The target was a plasmid-related protein, possibly a single domain of a longer chain. Its binding site combined a nonpolar patch, built largely from strands and a loop, with a neighboring group of arginines.

Target sequence: MKTETYLIVKFGALMRLKDLAELLGRSVNGLRVSLYSDTELSRKLKPTMIRIGRRIYFRTQQVTLALELEIPQTNQE

The starting design was a 90-residue helical minibinder: MTVREIKREIRQTKRDITEGPRDIKGLRKYLAKTRRRIRALEAAGGGHEKELLKALVLARTLENEIPQTIRMWAQAKRDLPIQKRKLRNA

All structures and binding outcomes described here were computed, and none was measured in an experiment.

The binder's first helix lay against target I50, I52 and Y57 and placed acidic side chains beside target R54 and R55. Its second helix covered the target loop at G12, A13 and L14 and reached target R16 and Y57. Each trial altered the working design, meaning the best variant up to that point, and was judged against it. All substitutions were in the binder.

Trial 1 tested E19D/L27Q on the first helix. E19 had formed a salt bridge with target R54, and L27 had rested against target I52 and Y57. The pair was predicted to weaken binding and was set aside. The variant could not be placed reliably on the target. A polar amide may have suited the nonpolar patch less well than leucine, although this trial did not separate the two substitutions.

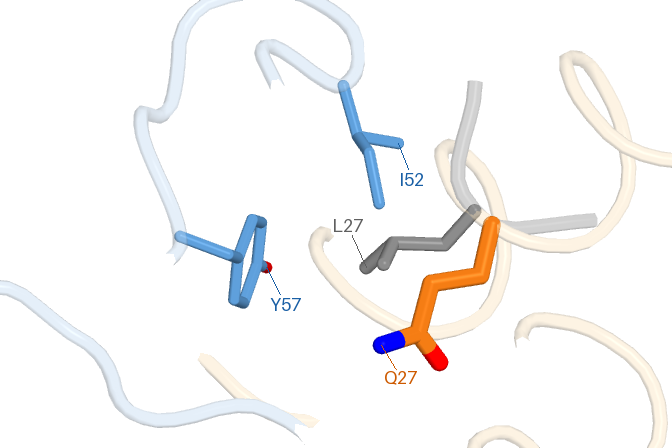
L27Q beside target I52 and Y57, with the old side chain in gray, the new one in orange and target residues in blue. Here and below, any dashes link polar atoms that lie close in one sampled model; the text goes by what most predictions agree on, which may be fewer bonds.

Trial 2 made the single substitution T61I on the second helix. T61 had fitted against target G12, A13 and L14 and formed a hydrogen bond to the A13 backbone. Predicted binding was greatly reduced, and no dependable complex emerged. Isoleucine keeps the branched shape of threonine but is larger and has no hydroxyl, so it probably both crowded the loop and left a backbone group without its partner.

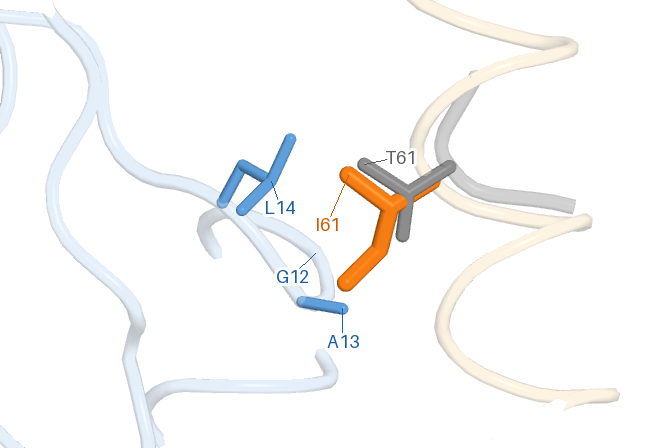
T61I laid onto the working design's pose, with target G12, A13 and L14.

In trial 3, V57N/L62F changed two second-helix residues that made only light contact, V57 with target I8 and A13, and L62 with target L14. The variant was a much poorer predicted binder, with an uncertain position on the target. Asparagine tends to be unfavorable within a helix, and phenylalanine needs more room than leucine, so either could have disturbed the fit.

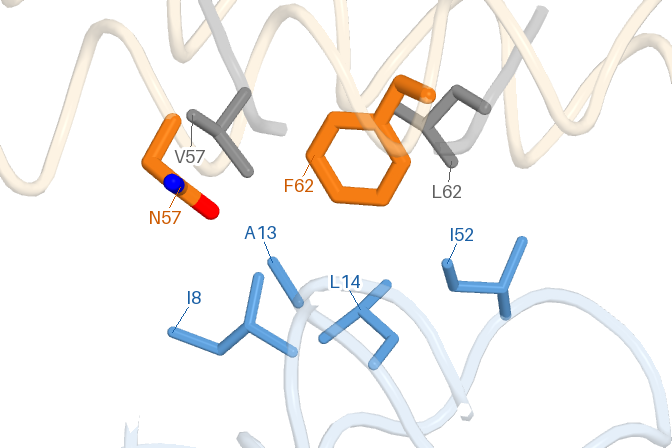
V57N/L62F with target I8, A13, L14 and I52.

Trial 4 replaced an acidic residue on each helix with D23K/E65W. D23 had paired with target R55 and hydrogen-bonded to the R54 backbone. E65 had paired with target R16 while lying against Y57 and hydrogen-bonding to it. The substitutions were predicted to weaken binding severely. No trustworthy pose was obtained, but losing both carboxylates and adding a lysine plausibly made this face a poor match for the arginines.

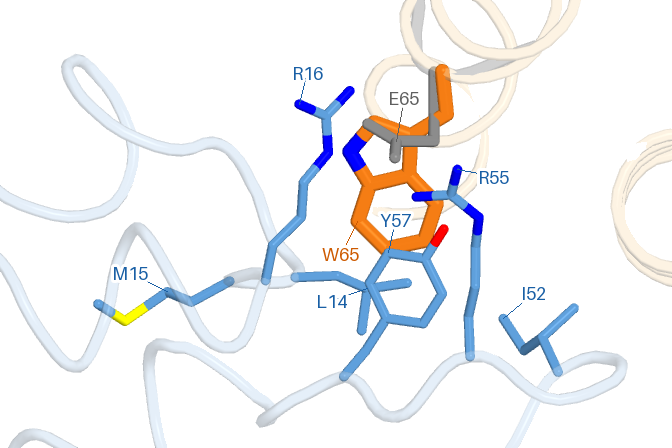
E65W overlaid on the working design's pose, among target L14, M15, R16, I52, R55 and Y57.

Trial 5 changed one of those positions alone, with E65A shortening the side chain that had reached target R16 and Y57. Predicted binding was reduced, and the binder's placement was unresolved. A methyl group can supply neither a salt bridge nor a hydrogen bond, which suggested that those interactions helped hold the second helix on the site.

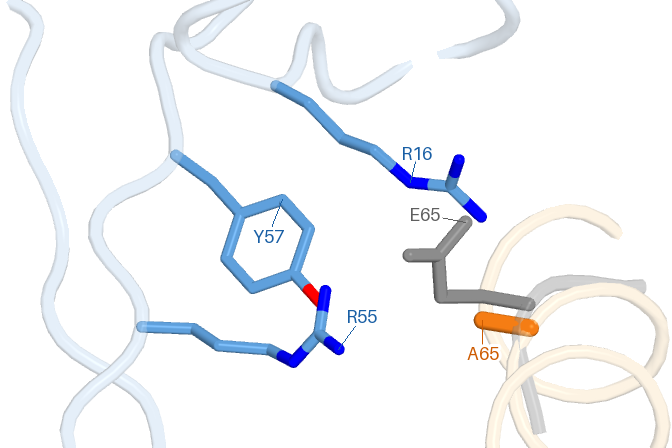
E65A laid onto the working design's pose, with target R16, R55 and Y57.

Trial 6 introduced D23N, exchanging the aspartate that had engaged target R55 and the R54 backbone for a neutral residue of similar shape. This variant was a better predicted binder and became the working design. N23 kept the backbone hydrogen bond but gave up the salt bridge to R55, and binder E19 lost its salt bridge to R54. Binder E65 now paired with target R55 in place of R16. An amide can donate as well as accept hydrogen bonds and may have suited the loop backbone better, but the contacts alone did not explain the gain.

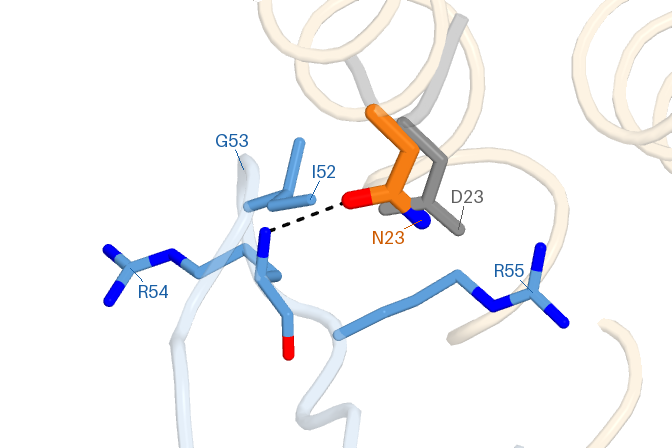
D23N beside target I52, G53, R54 and R55.

In trial 7, E65D removed one methylene from the glutamate that now contacted target R55 and Y57. Predicted binding fell sharply, leaving no reliable structure to inspect. Because the charge was preserved, the likely problem was the shorter reach of aspartate, perhaps compounded by its lower preference for helices.

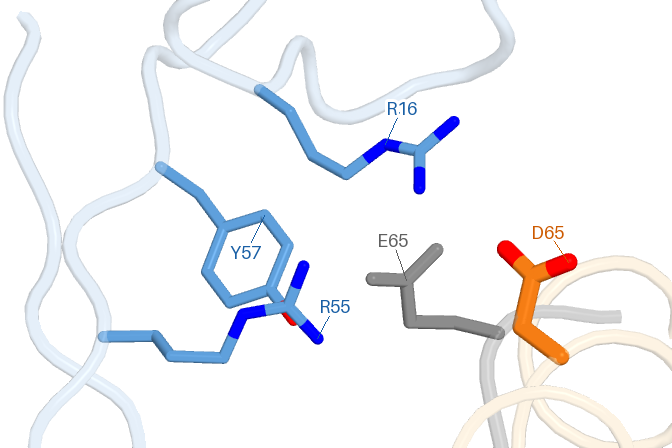
E65D superimposed on the working design's pose, with target R16, R55 and Y57.

Trial 8 combined that substitution with another as L27F/E65D. L27 had leaned on target I52, and E65 on Y57 while pairing with R55. The variant was a far poorer predicted binder and had no well-defined pose. E65D had caused a large loss by itself, so the result showed only that phenylalanine at position 27 did not rescue it.

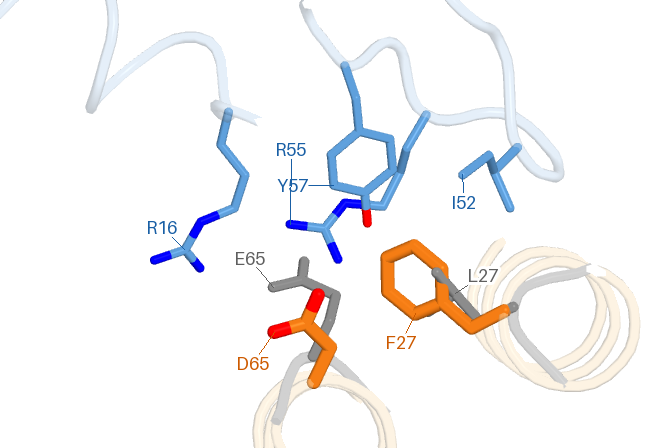
L27F/E65D laid onto the working design's pose, with target R16, I52, R55 and Y57.

Trial 9 tested E19Y/E65Q, replacing the glutamate alongside target R54 and the one that met R55 and Y57. Predicted binding was much reduced, and the new contacts could not be assigned. Glutamine retains the length of glutamate without its charge, so the loss was consistent with a need for a salt bridge at position 65. The bulky tyrosine could also have contributed.

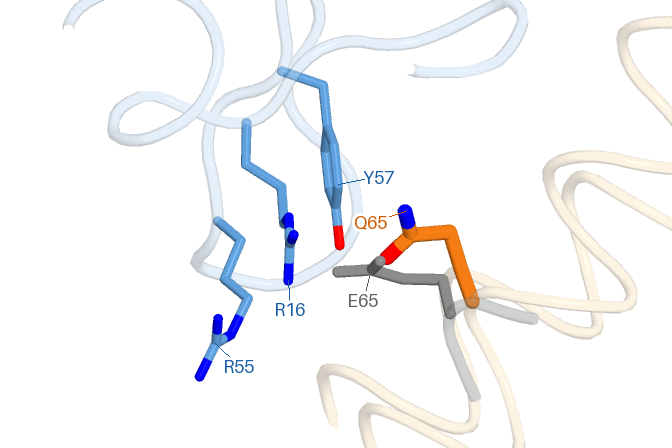
E65Q with target R16, R55 and Y57.

Trial 10 made L58R/E65L on the second helix. L58 had covered target A13 and L14, while E65 had made polar contacts with R55 and Y57. Together the substitutions were predicted to weaken binding greatly, and no credible arrangement was found. Both may have been mismatched, since one put a charge by nonpolar side chains and the other put a hydrocarbon by arginines.

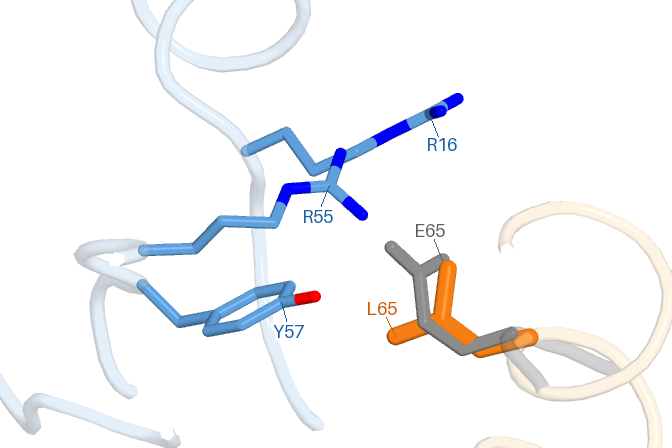
E65L overlaid on the working design's pose, with target R16, R55 and Y57.

In trial 11, N23E/T69V altered two hydrogen-bonding residues. N23 had bonded to the backbone of target R54, and T69, on the second helix, to target R55. The result was a much poorer predicted binder whose pose remained in doubt. Glutamate may have been too long for the backbone contact, and valine lacked the hydroxyl of threonine. Adding negative charge near the arginines was evidently not sufficient in this combination.

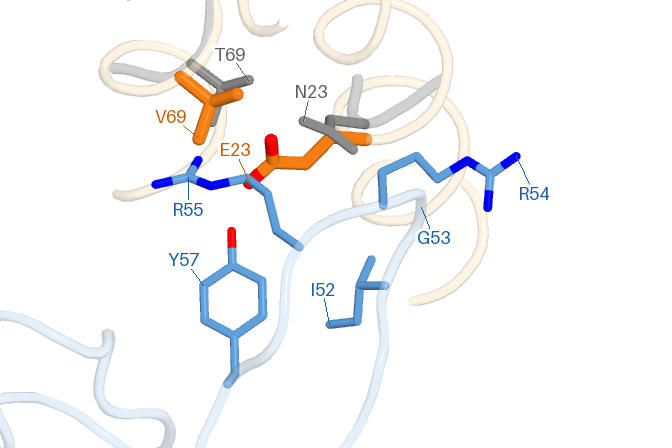
N23E/T69V laid onto the working design's pose, with target I52, G53, R54, R55 and Y57.

Trial 12 tested E9A/E19D on the first helix. E9 had made no persistent contact with the target, and E19 had lain against R54. Predicted binding improved, and both substitutions were carried forward. D19 still touched R54, and binder R22 gained a contact with target G53. Alanine may have stabilized the helix, or the shorter acid may have let it settle against the loop, but neither could be credited alone. The result also pointed toward L27Q as the liability in trial 1, although the backgrounds differed.

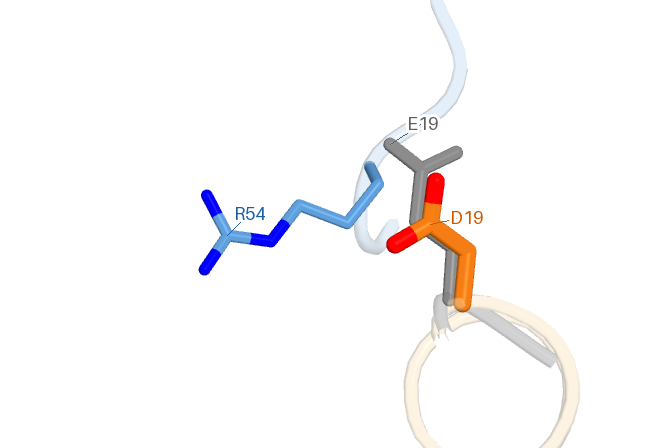
E19D beside target R54.

Trial 13 changed adjacent first-helix residues with G26N/L27V. G26 had grazed target I52 and G53, and L27 had sat against I52. The pair was predicted to weaken binding markedly, and the complex could not be modeled with confidence. A side chain at position 26 may have obstructed the close approach of the helix, while valine may have fallen short of I52.

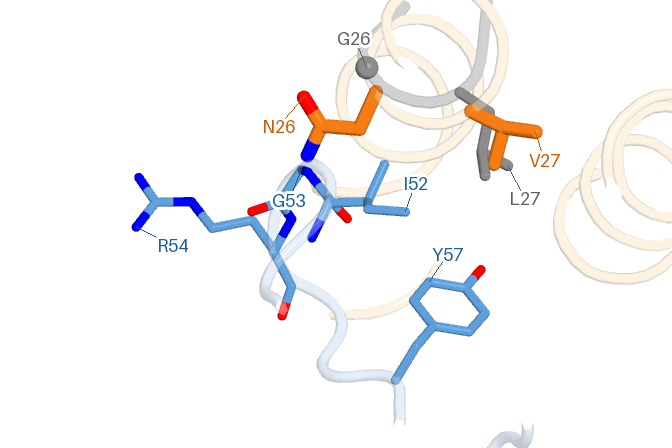
G26N/L27V superimposed on the working design's pose, with target I52, G53, R54 and Y57.

Trial 14 introduced N23H/T61W. N23 had hydrogen-bonded to the target backbone at R54 and touched R55, while T61 had bonded to the backbone at A13, between G12 and L14. Predicted binding was greatly reduced, with no dependable pose. As with T61I, a larger residue lacking the hydroxyl probably fitted the loop badly, though the histidine's share of the loss was unknown.

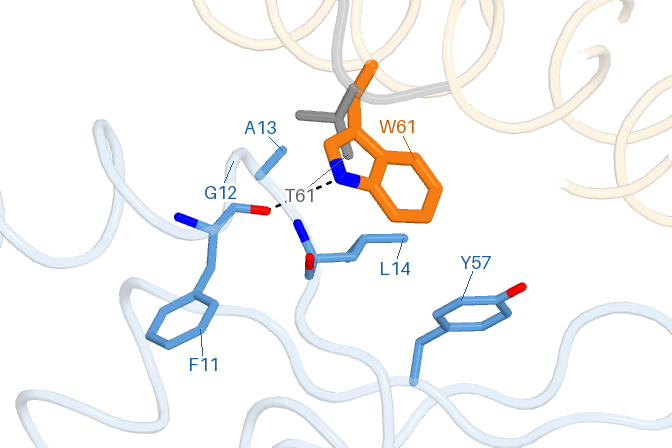
T61W with target F11, G12, A13, L14 and Y57.

In trial 15, R22A/M72E changed one residue on each helix. R22 had pressed against target G53 and R54, bringing two positive charges close together, and M72 had only brushed target R55. This was a far better predicted binder and became the working design. A22 made only slight contact with the loop, while E72 formed salt bridges with target R16 and R55. Relief of repulsion and added attraction both offered plausible explanations, but their contributions were not separated.

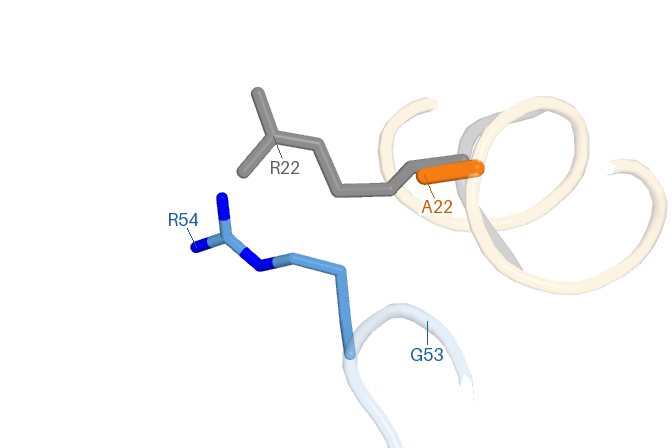
R22A beside target G53 and R54.

Trial 16 tested N23W/E65M. N23 had retained its hydrogen bond to the target R54 backbone, and E65 now bridged target R16 and R55 as well as bonding to Y57. Predicted binding dropped steeply, and the binder's position was uncertain. Tryptophan was probably too bulky to stand in for asparagine, and methionine could not pair with the arginines. The presence of binder E72 did not make the combination tolerable.

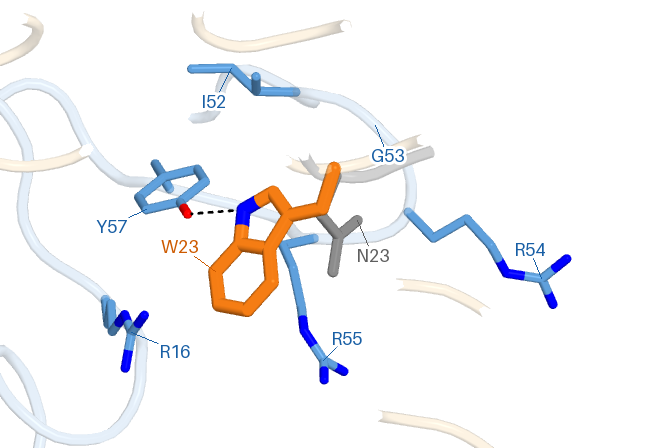
N23W among target R16, I52, G53, R54, R55 and Y57.

Trial 17 enlarged two side chains with G26L/V57W. G26 had been in marginal contact with target I52 and G53, and V57 with target I8 and A13. The variant was a much poorer predicted binder. Nevertheless, L26 rested on G53, W57 rested on I8, and binder T69 gained a hydrogen bond to target R55. These contacts did not account for the loss. One possibility, consistent with trial 13, was that position 26 had little room for a side chain.

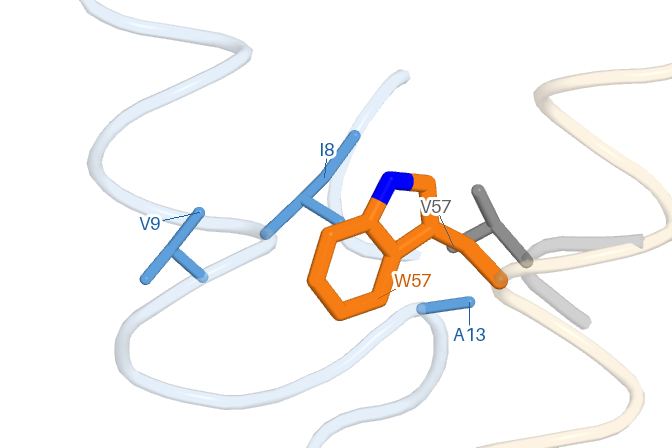
V57W with target I8, V9 and A13.

Trial 18 made A22S/V57I. A22 had lightly touched target G53 and R54, as V57 had I8 and A13. Predicted binding was essentially unchanged, and the working design was retained. S22 stayed at the margin of the interface, while I57 made fuller contact with I8 and A13. These positions appeared to accept conservative changes, but the extra contact brought no net predicted benefit.

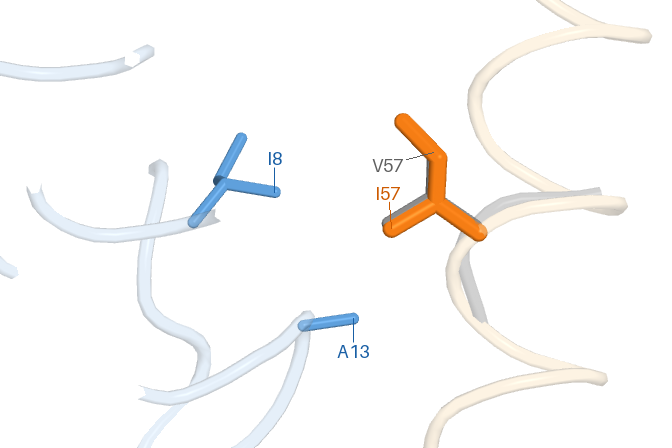
V57I beside target I8 and A13.

The best design overall was the variant from trial 15, a far better predicted binder than the start, with this sequence: MTVREIKRAIRQTKRDITDGPANIKGLRKYLAKTRRRIRALEAAGGGHEKELLKALVLARTLENEIPQTIREWAQAKRDLPIQKRKLRNA

It carried E9A/E19D/R22A/D23N/M72E, and its interface was modeled with confidence. In that model, binder D19 formed a salt bridge with target R54, and binder K54 hydrogen-bonded to target Q61.

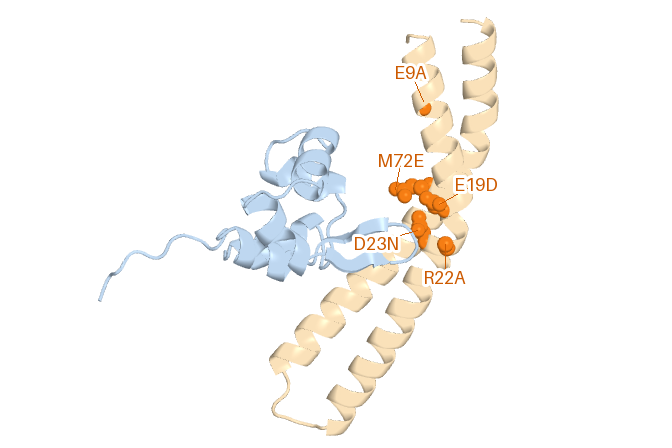
The whole final complex, with the target in pale blue, the binder in pale orange and the side chains that differ from the start as orange spheres.

Against this target, the predictions favored a binder that met the arginines with well-placed carboxylates. The clearest preference was for glutamate at binder position 65, which reached target R16, R55 and Y57 and could not be replaced even by aspartate. Binder E72 and D19 extended this acidic face, and a small neutral residue at position 22 avoided repelling target R54, although each arrived with a second substitution. Where the binder met the target backbone, compact hydrogen-bonding side chains were preferred: asparagine over aspartate at position 23, and threonine at position 61.

The favored design covered the nonpolar patch with binder L27 and Y30 over target I52 and I50, and binder L58 over target A13 and L14, though Y30 was never varied. The predictions argued most directly against shortening E65 or exchanging T61 for a larger nonpolar residue. Paired substitutions also cautioned against polar or charged residues at positions 27 and 58, positive charge near the arginines, and added bulk at N23 or G26.